Side-chain edits to a minibinder against a DUF3303 protein

The target was a DUF3303 domain-containing protein from a Candidatus Bathyarchaeota archaeon, possibly a single domain of it.

Target sequence: MKYIMYWSIDPQNLDAALEKLQKIVPDESGRYPKKMSESYSLAGELNGFRLVEASEEQLRNLMAETIPEVQFSYVPIFEFPKIAKTYSESQK

Starting binder, 86 residues: SIAARTLRASQLLWRLLKIIKEGSDPAAQREARAVYEQLSRLARSILEALDAMPDSEEVRVNREIVETFARIGREDLEAYEARLAN

Here is the predicted structure of the unmutated complex.
């Protein structure tokens, strides 16, 4: 399933968060959500997002290994043409 | 919006899992249960809203995600409470 994955790091935890992420980000075993985009942050903040494709197991693994240093939250996302079709059909 | 409520459910799940990982005292157990109750109520609200919409892939996927958040929360809370009962 495809998500926008929001991430947030408390500045107090930055070093510990980066230490965990150093092992997770390059992992290619399929244990963690697959990146669909680069990670972006808001200017001057330790929070941002990345687009990912993930199974339930991948979500569980990421959260279990990064709590509490990184907060992850997820919203499902869809391509715009599909949303436009769904909206058009719901107006009937 | 349904998307905003889905994000909030994801945030409640994160908070629940944080309490479970970090706390074991009676106050932490009460807080974990209270956060799960908030997640469960929000998930039900989202599912009711989705059930009122015409069937679509987006509705089905959003339902599956919200059900997944609630399931993870329930299973992990149950395991936590069982672990602490011993």
């Amino acid at each position: 399933m495809k998500y926008i994955m929001y991430w947030s790091i408390d500045p107090q935890n930055l070093d510990a968060a980066l230490e965990k992420l150093q092992k997770i980000v390059p992992d290619e075993s399929g244990r963690y959500p697959k990146k669909m985009s680069e990670s972006y942050s808001l200017a001057g903040e330790l929070n941002g997002f990345r687009l990912v494709e993930a199974s339930e197991e991948q979500l569980r693994n990421l959260m279990a290994e990064t709590i509490p240093e990184v907060q992850f939250s997820y919203v499902p996302i869809f391509e715009f043409p599909k949303i436009a079709k769904t909206y058009s059909e719901s107006q009937k | 919006s349904i998307a905003a409520r889905t994000l909030r459910a994801s945030q409640l799940l994160w908070r629940l899992l944080k309490i479970i990982k970090e706390g074991s005292d009676p106050a932490a157990q009460r807080e974990a249960r209270a956060v799960y109750e908030q997640l469960s109520r929000l998930a039900r609200s989202i599912l009711e809203a989705l059930d009122a919409m015409p069937d679509s892939e987006e509705v089905r996927v959003n339902r599956e995600i919200v059900e997944t958040f609630a399931r993870i929360g329930r299973e992990d809370l149950e395991a936590y409470e069982a672990r602490l009962a011993n």

The site combined strands, helices and loops. Helix 1 of the binder lay along the target's Gln71 to Pro76 strand and reached Met63, Ile67 and Pro68. Helix 3 covered the target's Met1, Tyr3, Pro76 and Phe78 and met its charged Glu56, Arg60 and Lys82. All structures and binding effects were computed, not measured.

Round 1. The starting design served as the baseline. D76W replaced the binder's Asp76, which formed a salt bridge from helix 3 to target Arg60. The variant ranked far worse and could not be placed reliably on the target. Losing the charge pair, adding a bulky ring, or both may have been responsible.

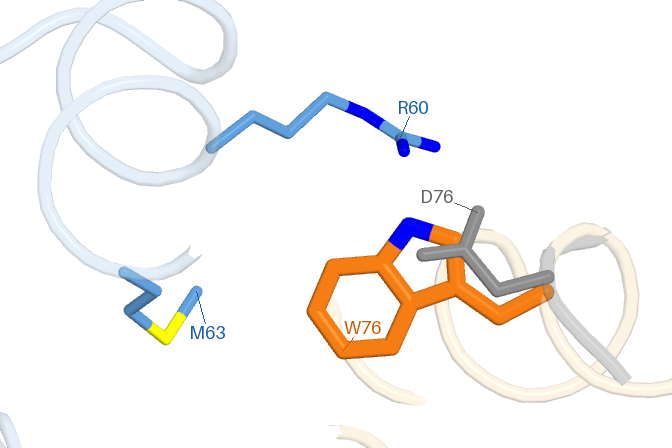
D76W overlaid on the baseline pose near target Arg60 and Met63, with the old side chain gray, the new one orange and target residues blue. Each close-up shows one of several predicted models, with close polar atoms joined by dashes; some don't hold up in repeat predictions, and the text doesn't count them.

Round 2. E75I changed the neighboring binder residue, Glu75, which also paired with target Arg60. Predicted binding was greatly reduced, and no dependable pose emerged. Isoleucine cannot balance a positive charge, so this arginine seemed to favor having both acidic partners.

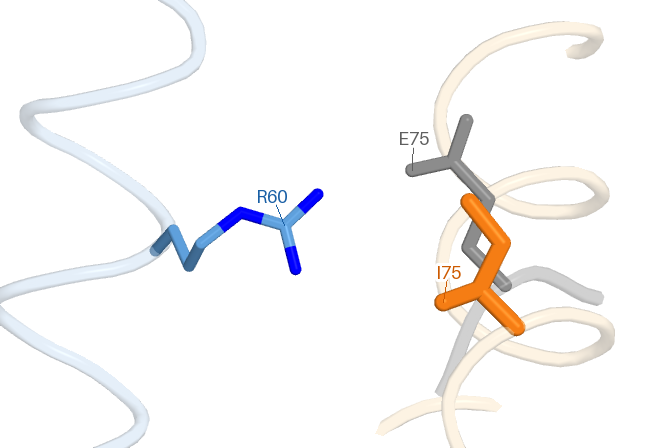
E75I beside target Arg60.

Round 3. P54L altered a binder loop proline with no steady target contact, while T68D replaced a helix 3 threonine resting against target Glu56. The pair came out far behind, with an uncertain binding geometry. Asp68 may have been repelled by Glu56, though loosening the loop could also have mattered.

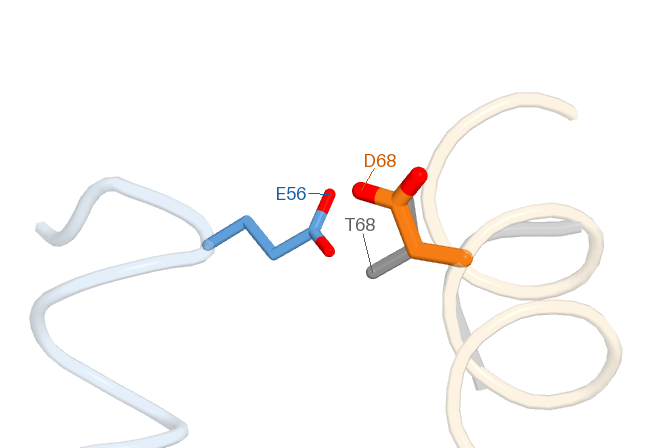
T68D overlaid on the baseline pose near target Glu56.

Round 4. E58Y put an aromatic ring early in helix 3, where the binder's Glu58 touched target Phe78. Predicted binding was essentially unchanged, and the baseline was kept. Tyr58 also touched Phe78, apparently giving no net advantage over glutamate.

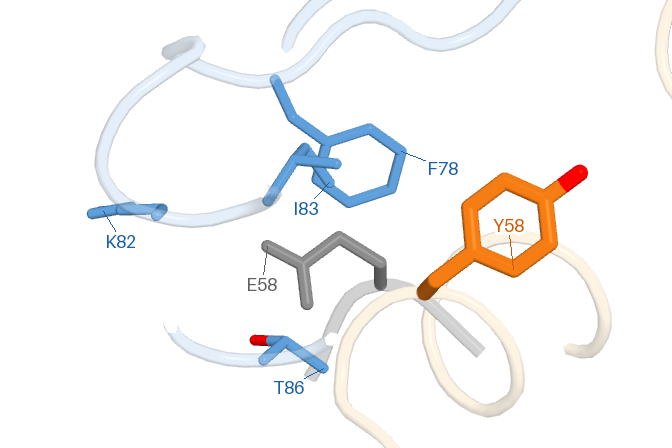
E58Y with target Phe78, Lys82, Ile83 and Thr86.

Round 5. D76F exchanged the binder's Asp76, the partner of target Arg60, for phenylalanine. This was a far poorer predicted binder, without a trustworthy pose. A smaller ring than tryptophan still left the charge pair broken, the likely common cause.

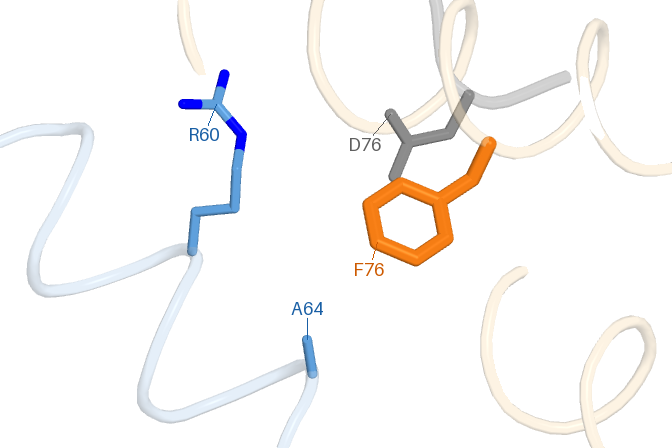
D76F near target Arg60 and Ala64.

Round 6. D76T replaced the same Arg60-pairing aspartate with a small polar residue. It ranked far worse, and its placement was unresolved. Since threonine is close to aspartate in size, the three substitutions together pointed to lost charge more than added bulk.

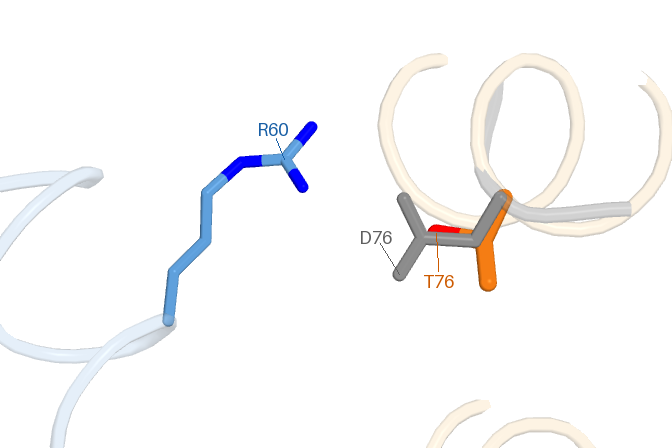
D76T overlaid on the baseline pose near target Arg60.

Round 7. E58V substituted a short, branched side chain for the binder's Glu58, which lay against target Phe78. Predicted binding was greatly improved, and this became the baseline. Val58 touched the target's Phe78, Lys82 and Ile83, and binder Asn62 also reached Phe78. Tyrosine had removed the same charge without benefit, so a compact nonpolar fit was the likelier explanation.

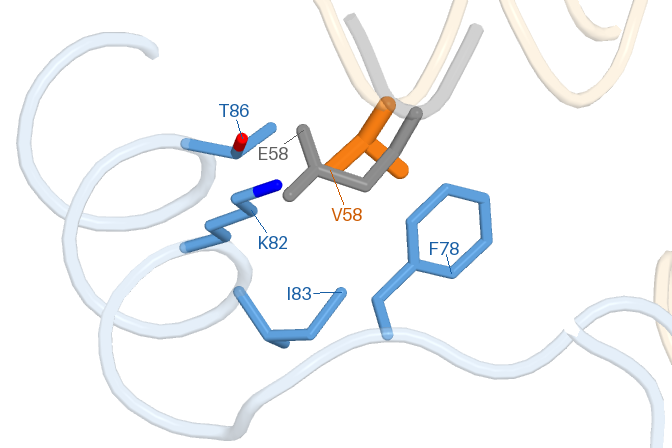
E58V with target Phe78, Lys82, Ile83 and Thr86.

Round 8. I72S shortened the binder's Ile72, which leaned from helix 3 onto target Glu56 and Arg60. The variant came out far behind the baseline and had no reliable pose. Both target residues have hydrocarbon stems beneath their charged tips, and serine was probably too small and polar to cover them.

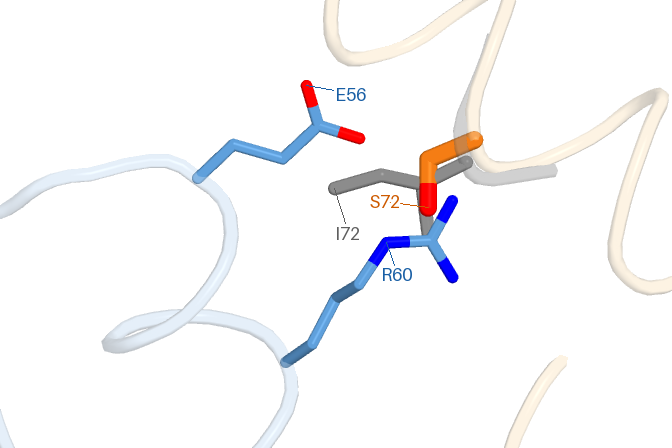
I72S overlaid on the baseline pose near target Glu56 and Arg60.

Round 9. E75N neutralized the binder's Glu75, which paired with target Arg60 but also sat near the like-charged Glu56. Predicted binding was reduced. Asn75 made no lasting target contact, and binder Trp14 lost touch with target Pro68. The salt bridge appeared to be worth more than any relief from repulsion, in line with E75I.

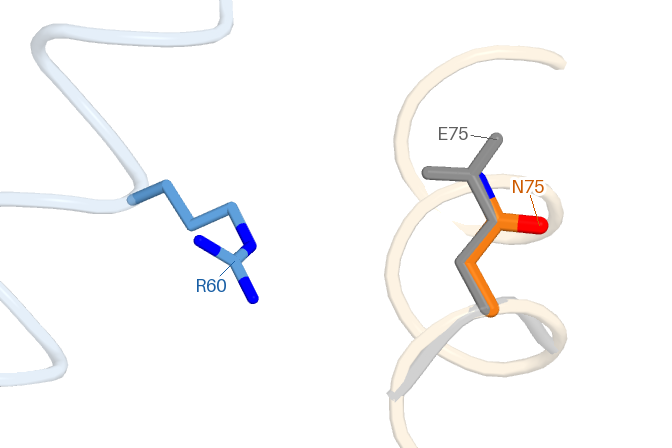
E75N beside target Arg60.

Round 10. I65A and I72M were made together in helix 3. The binder's Ile65 had touched target Met1, Tyr3 and Pro76, and its Ile72 had touched Glu56 and Arg60. The combination ranked better and became the baseline.

Ala65 kept only Pro76, whereas Met72 retained both partners and added target Leu59. On helix 1, Leu7 gained the target's Ser73 and Tyr74, and Trp14 gained Met63. Some contacts lapsed, including binder Val58 with Ile83 and binder Asn62 with Phe78. A smaller residue at 65 and a longer, flexible one at 72 may have let the helices settle differently, but neither edit could be credited alone.

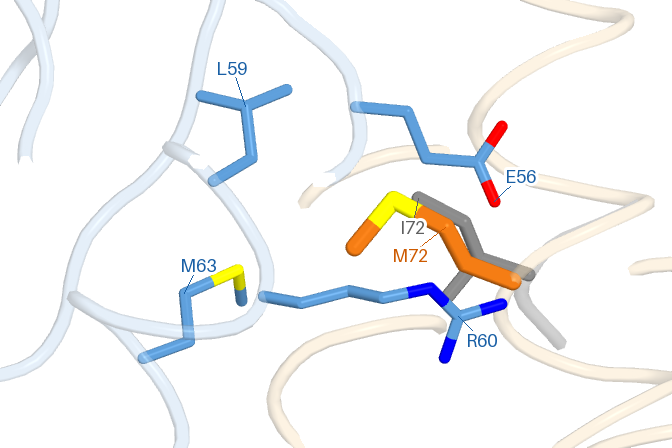
I72M among target Glu56, Leu59, Arg60 and Met63.

Round 11. L13Y enlarged a helix 1 leucine that contacted target Met63, and A65I restored isoleucine where the binder's Ala65 met target Pro76. The result was a far poorer predicted binder. Tyr13 still touched Met63 and Ile65 regained target Met1 and Tyr3, but binder Leu7 lost Tyr74 and binder Val61 lost Pro76. Either larger side chain might have disturbed the packing around it.

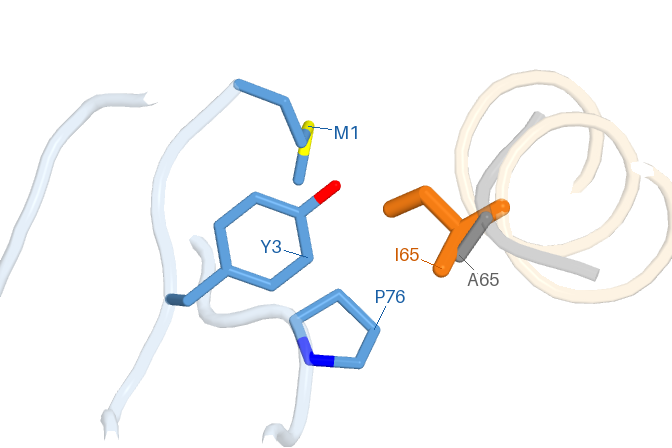
A65I with target Met1, Tyr3 and Pro76.

Round 12. L13N placed a polar amide where the binder's Leu13 rested on target Met63. It ranked worse. Asn13 only grazed Met63, while binder Leu7 and Phe69 parted from target Tyr74 and Tyr3, respectively. The nonpolar methionine probably favored leucine as a neighbor.

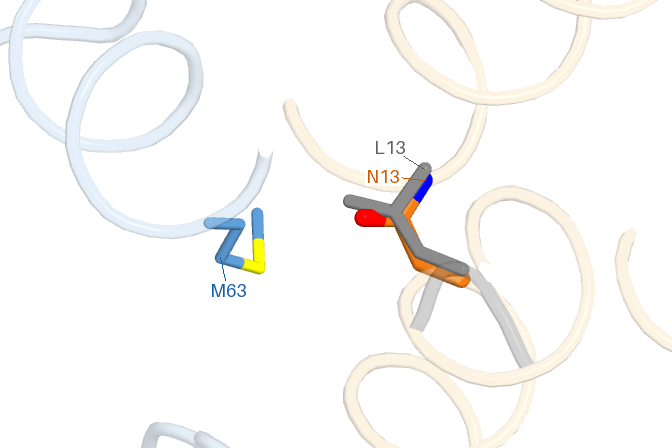
L13N beside target Met63.

Round 13. K18P and E57P introduced prolines into binder helices 1 and 3. Lys18 had lain against target Ile67 and Pro68, while Glu57 had touched target Phe78 and formed a salt bridge with Lys82. Predicted binding was sharply reduced. Pro18 kept only Ile67, and Pro57 touched Phe78 and Thr86 with no salt bridge. Proline lacks the backbone NH used in helical hydrogen bonds, so distortion, particularly at 18, may have compounded the lost charge pair.

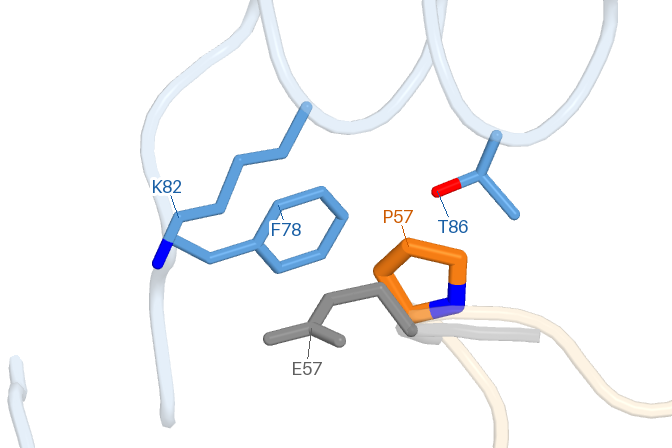
E57P with target Phe78, Lys82 and Thr86.

Round 14. E22H changed a helix 1 glutamate touching target Pro68, and A65L enlarged the binder alanine touching target Pro76. The variant came out far behind. His22 kept Pro68 and Leu65 added target Tyr3, but the binder's Thr6, Leu7 and Ser10 lost packing against the target strand. Bulk at 65 may have displaced helix 1, although a contribution from His22 could not be excluded.

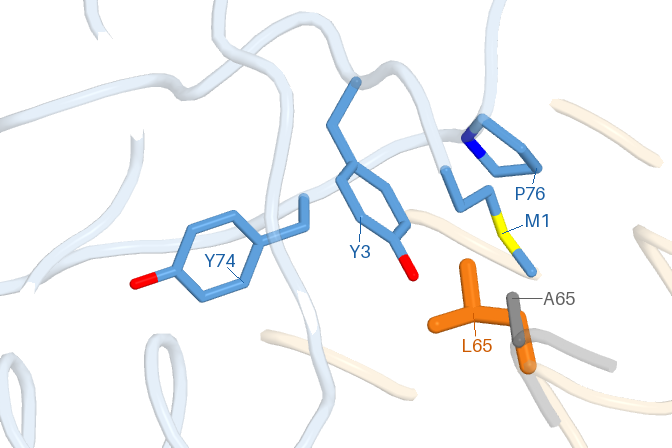
A65L with target Met1, Tyr3, Tyr74 and Pro76.

Round 15. A65Y replaced the binder alanine on target Pro76, and R71N replaced a helix 3 arginine paired with target Glu56. Together they ranked worse. Tyr65 reached the target's Met1, Tyr3 and Pro76 and hydrogen-bonded to the Tyr74 backbone, while Asn71 had no steady partner. Binder Thr6 and Leu7 again lost strand contacts. Those losses and the missing salt bridge plausibly outweighed whatever the tyrosine added.

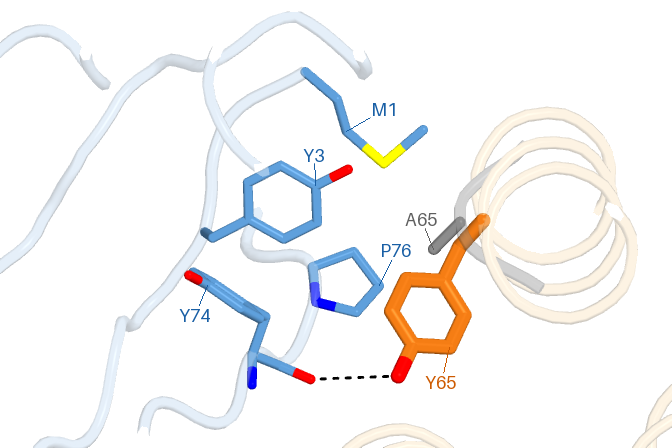
A65Y with target Met1, Tyr3, Tyr74 and Pro76.

Round 16. E64K reversed the charge of the binder's Glu64, which touched target Met1 from helix 3. It ranked about the same and was not carried forward. Lys64 still touched Met1, although binder Leu7 lost target Tyr74. Charge seemed to matter little here, perhaps because either side chain offered a hydrocarbon stem.

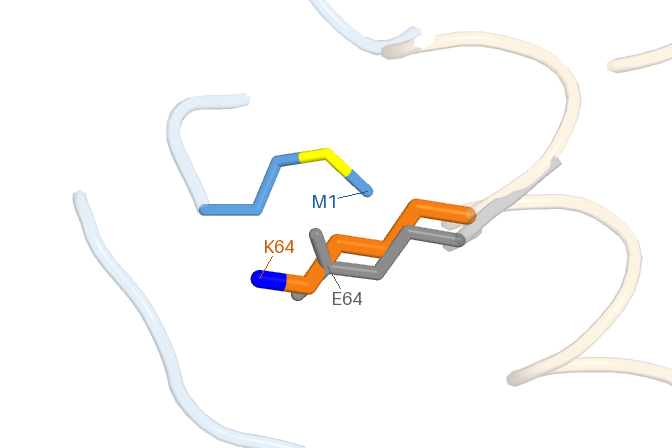
E64K beside target Met1.

The best design overall came from round 10 and carried E58V, I65A and I72M. It ranked far better than the start, and its interface was modeled with confidence.

Final binder: SIAARTLRASQLLWRLLKIIKEGSDPAAQREARAVYEQLSRLARSILEALDAMPDSEVVRVNREAVETFARMGREDLEAYEARLAN

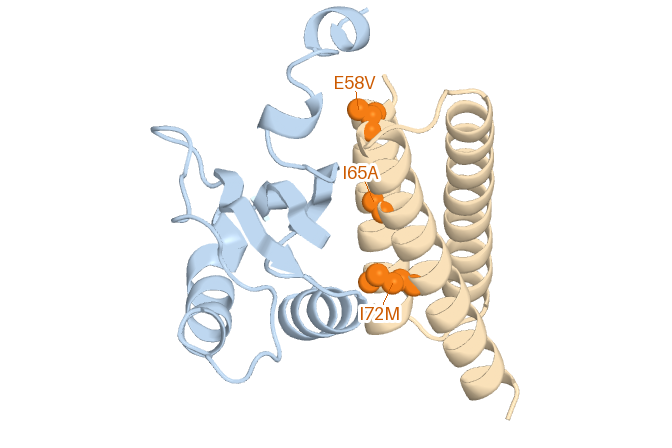
The final complex, with the target pale blue, the binder pale orange and the side chains that differ from the start as orange spheres.

Against this target, the predictions favored a binder with acidic residues at 75 and 76, facing target Arg60, and a sizable nonpolar residue at 72. They also favored compact valine at 58 against target Phe78 and leucine at 13 against target Met63. Alanine at 65 did well alongside Met72. Every later enlargement at 65 ranked lower and cost helix 1 some strand contact, though each came with a second edit.

The rest of the modeled interface included binder Leu7, Ser10, Trp14, Lys21 and Phe69, which supplied packing or hydrogen bonds to the target backbone and were never edited. The salt bridges from binder Glu57 and Arg71 looked worth keeping, on the evidence of paired edits only, while position 64 tolerated either charge. The predictions argued against neutralizing the partners of Arg60 or putting small polar residues at 13 or 72 and, less directly, against helical prolines, bulk at 65 and an acid at 68 beside target Glu56.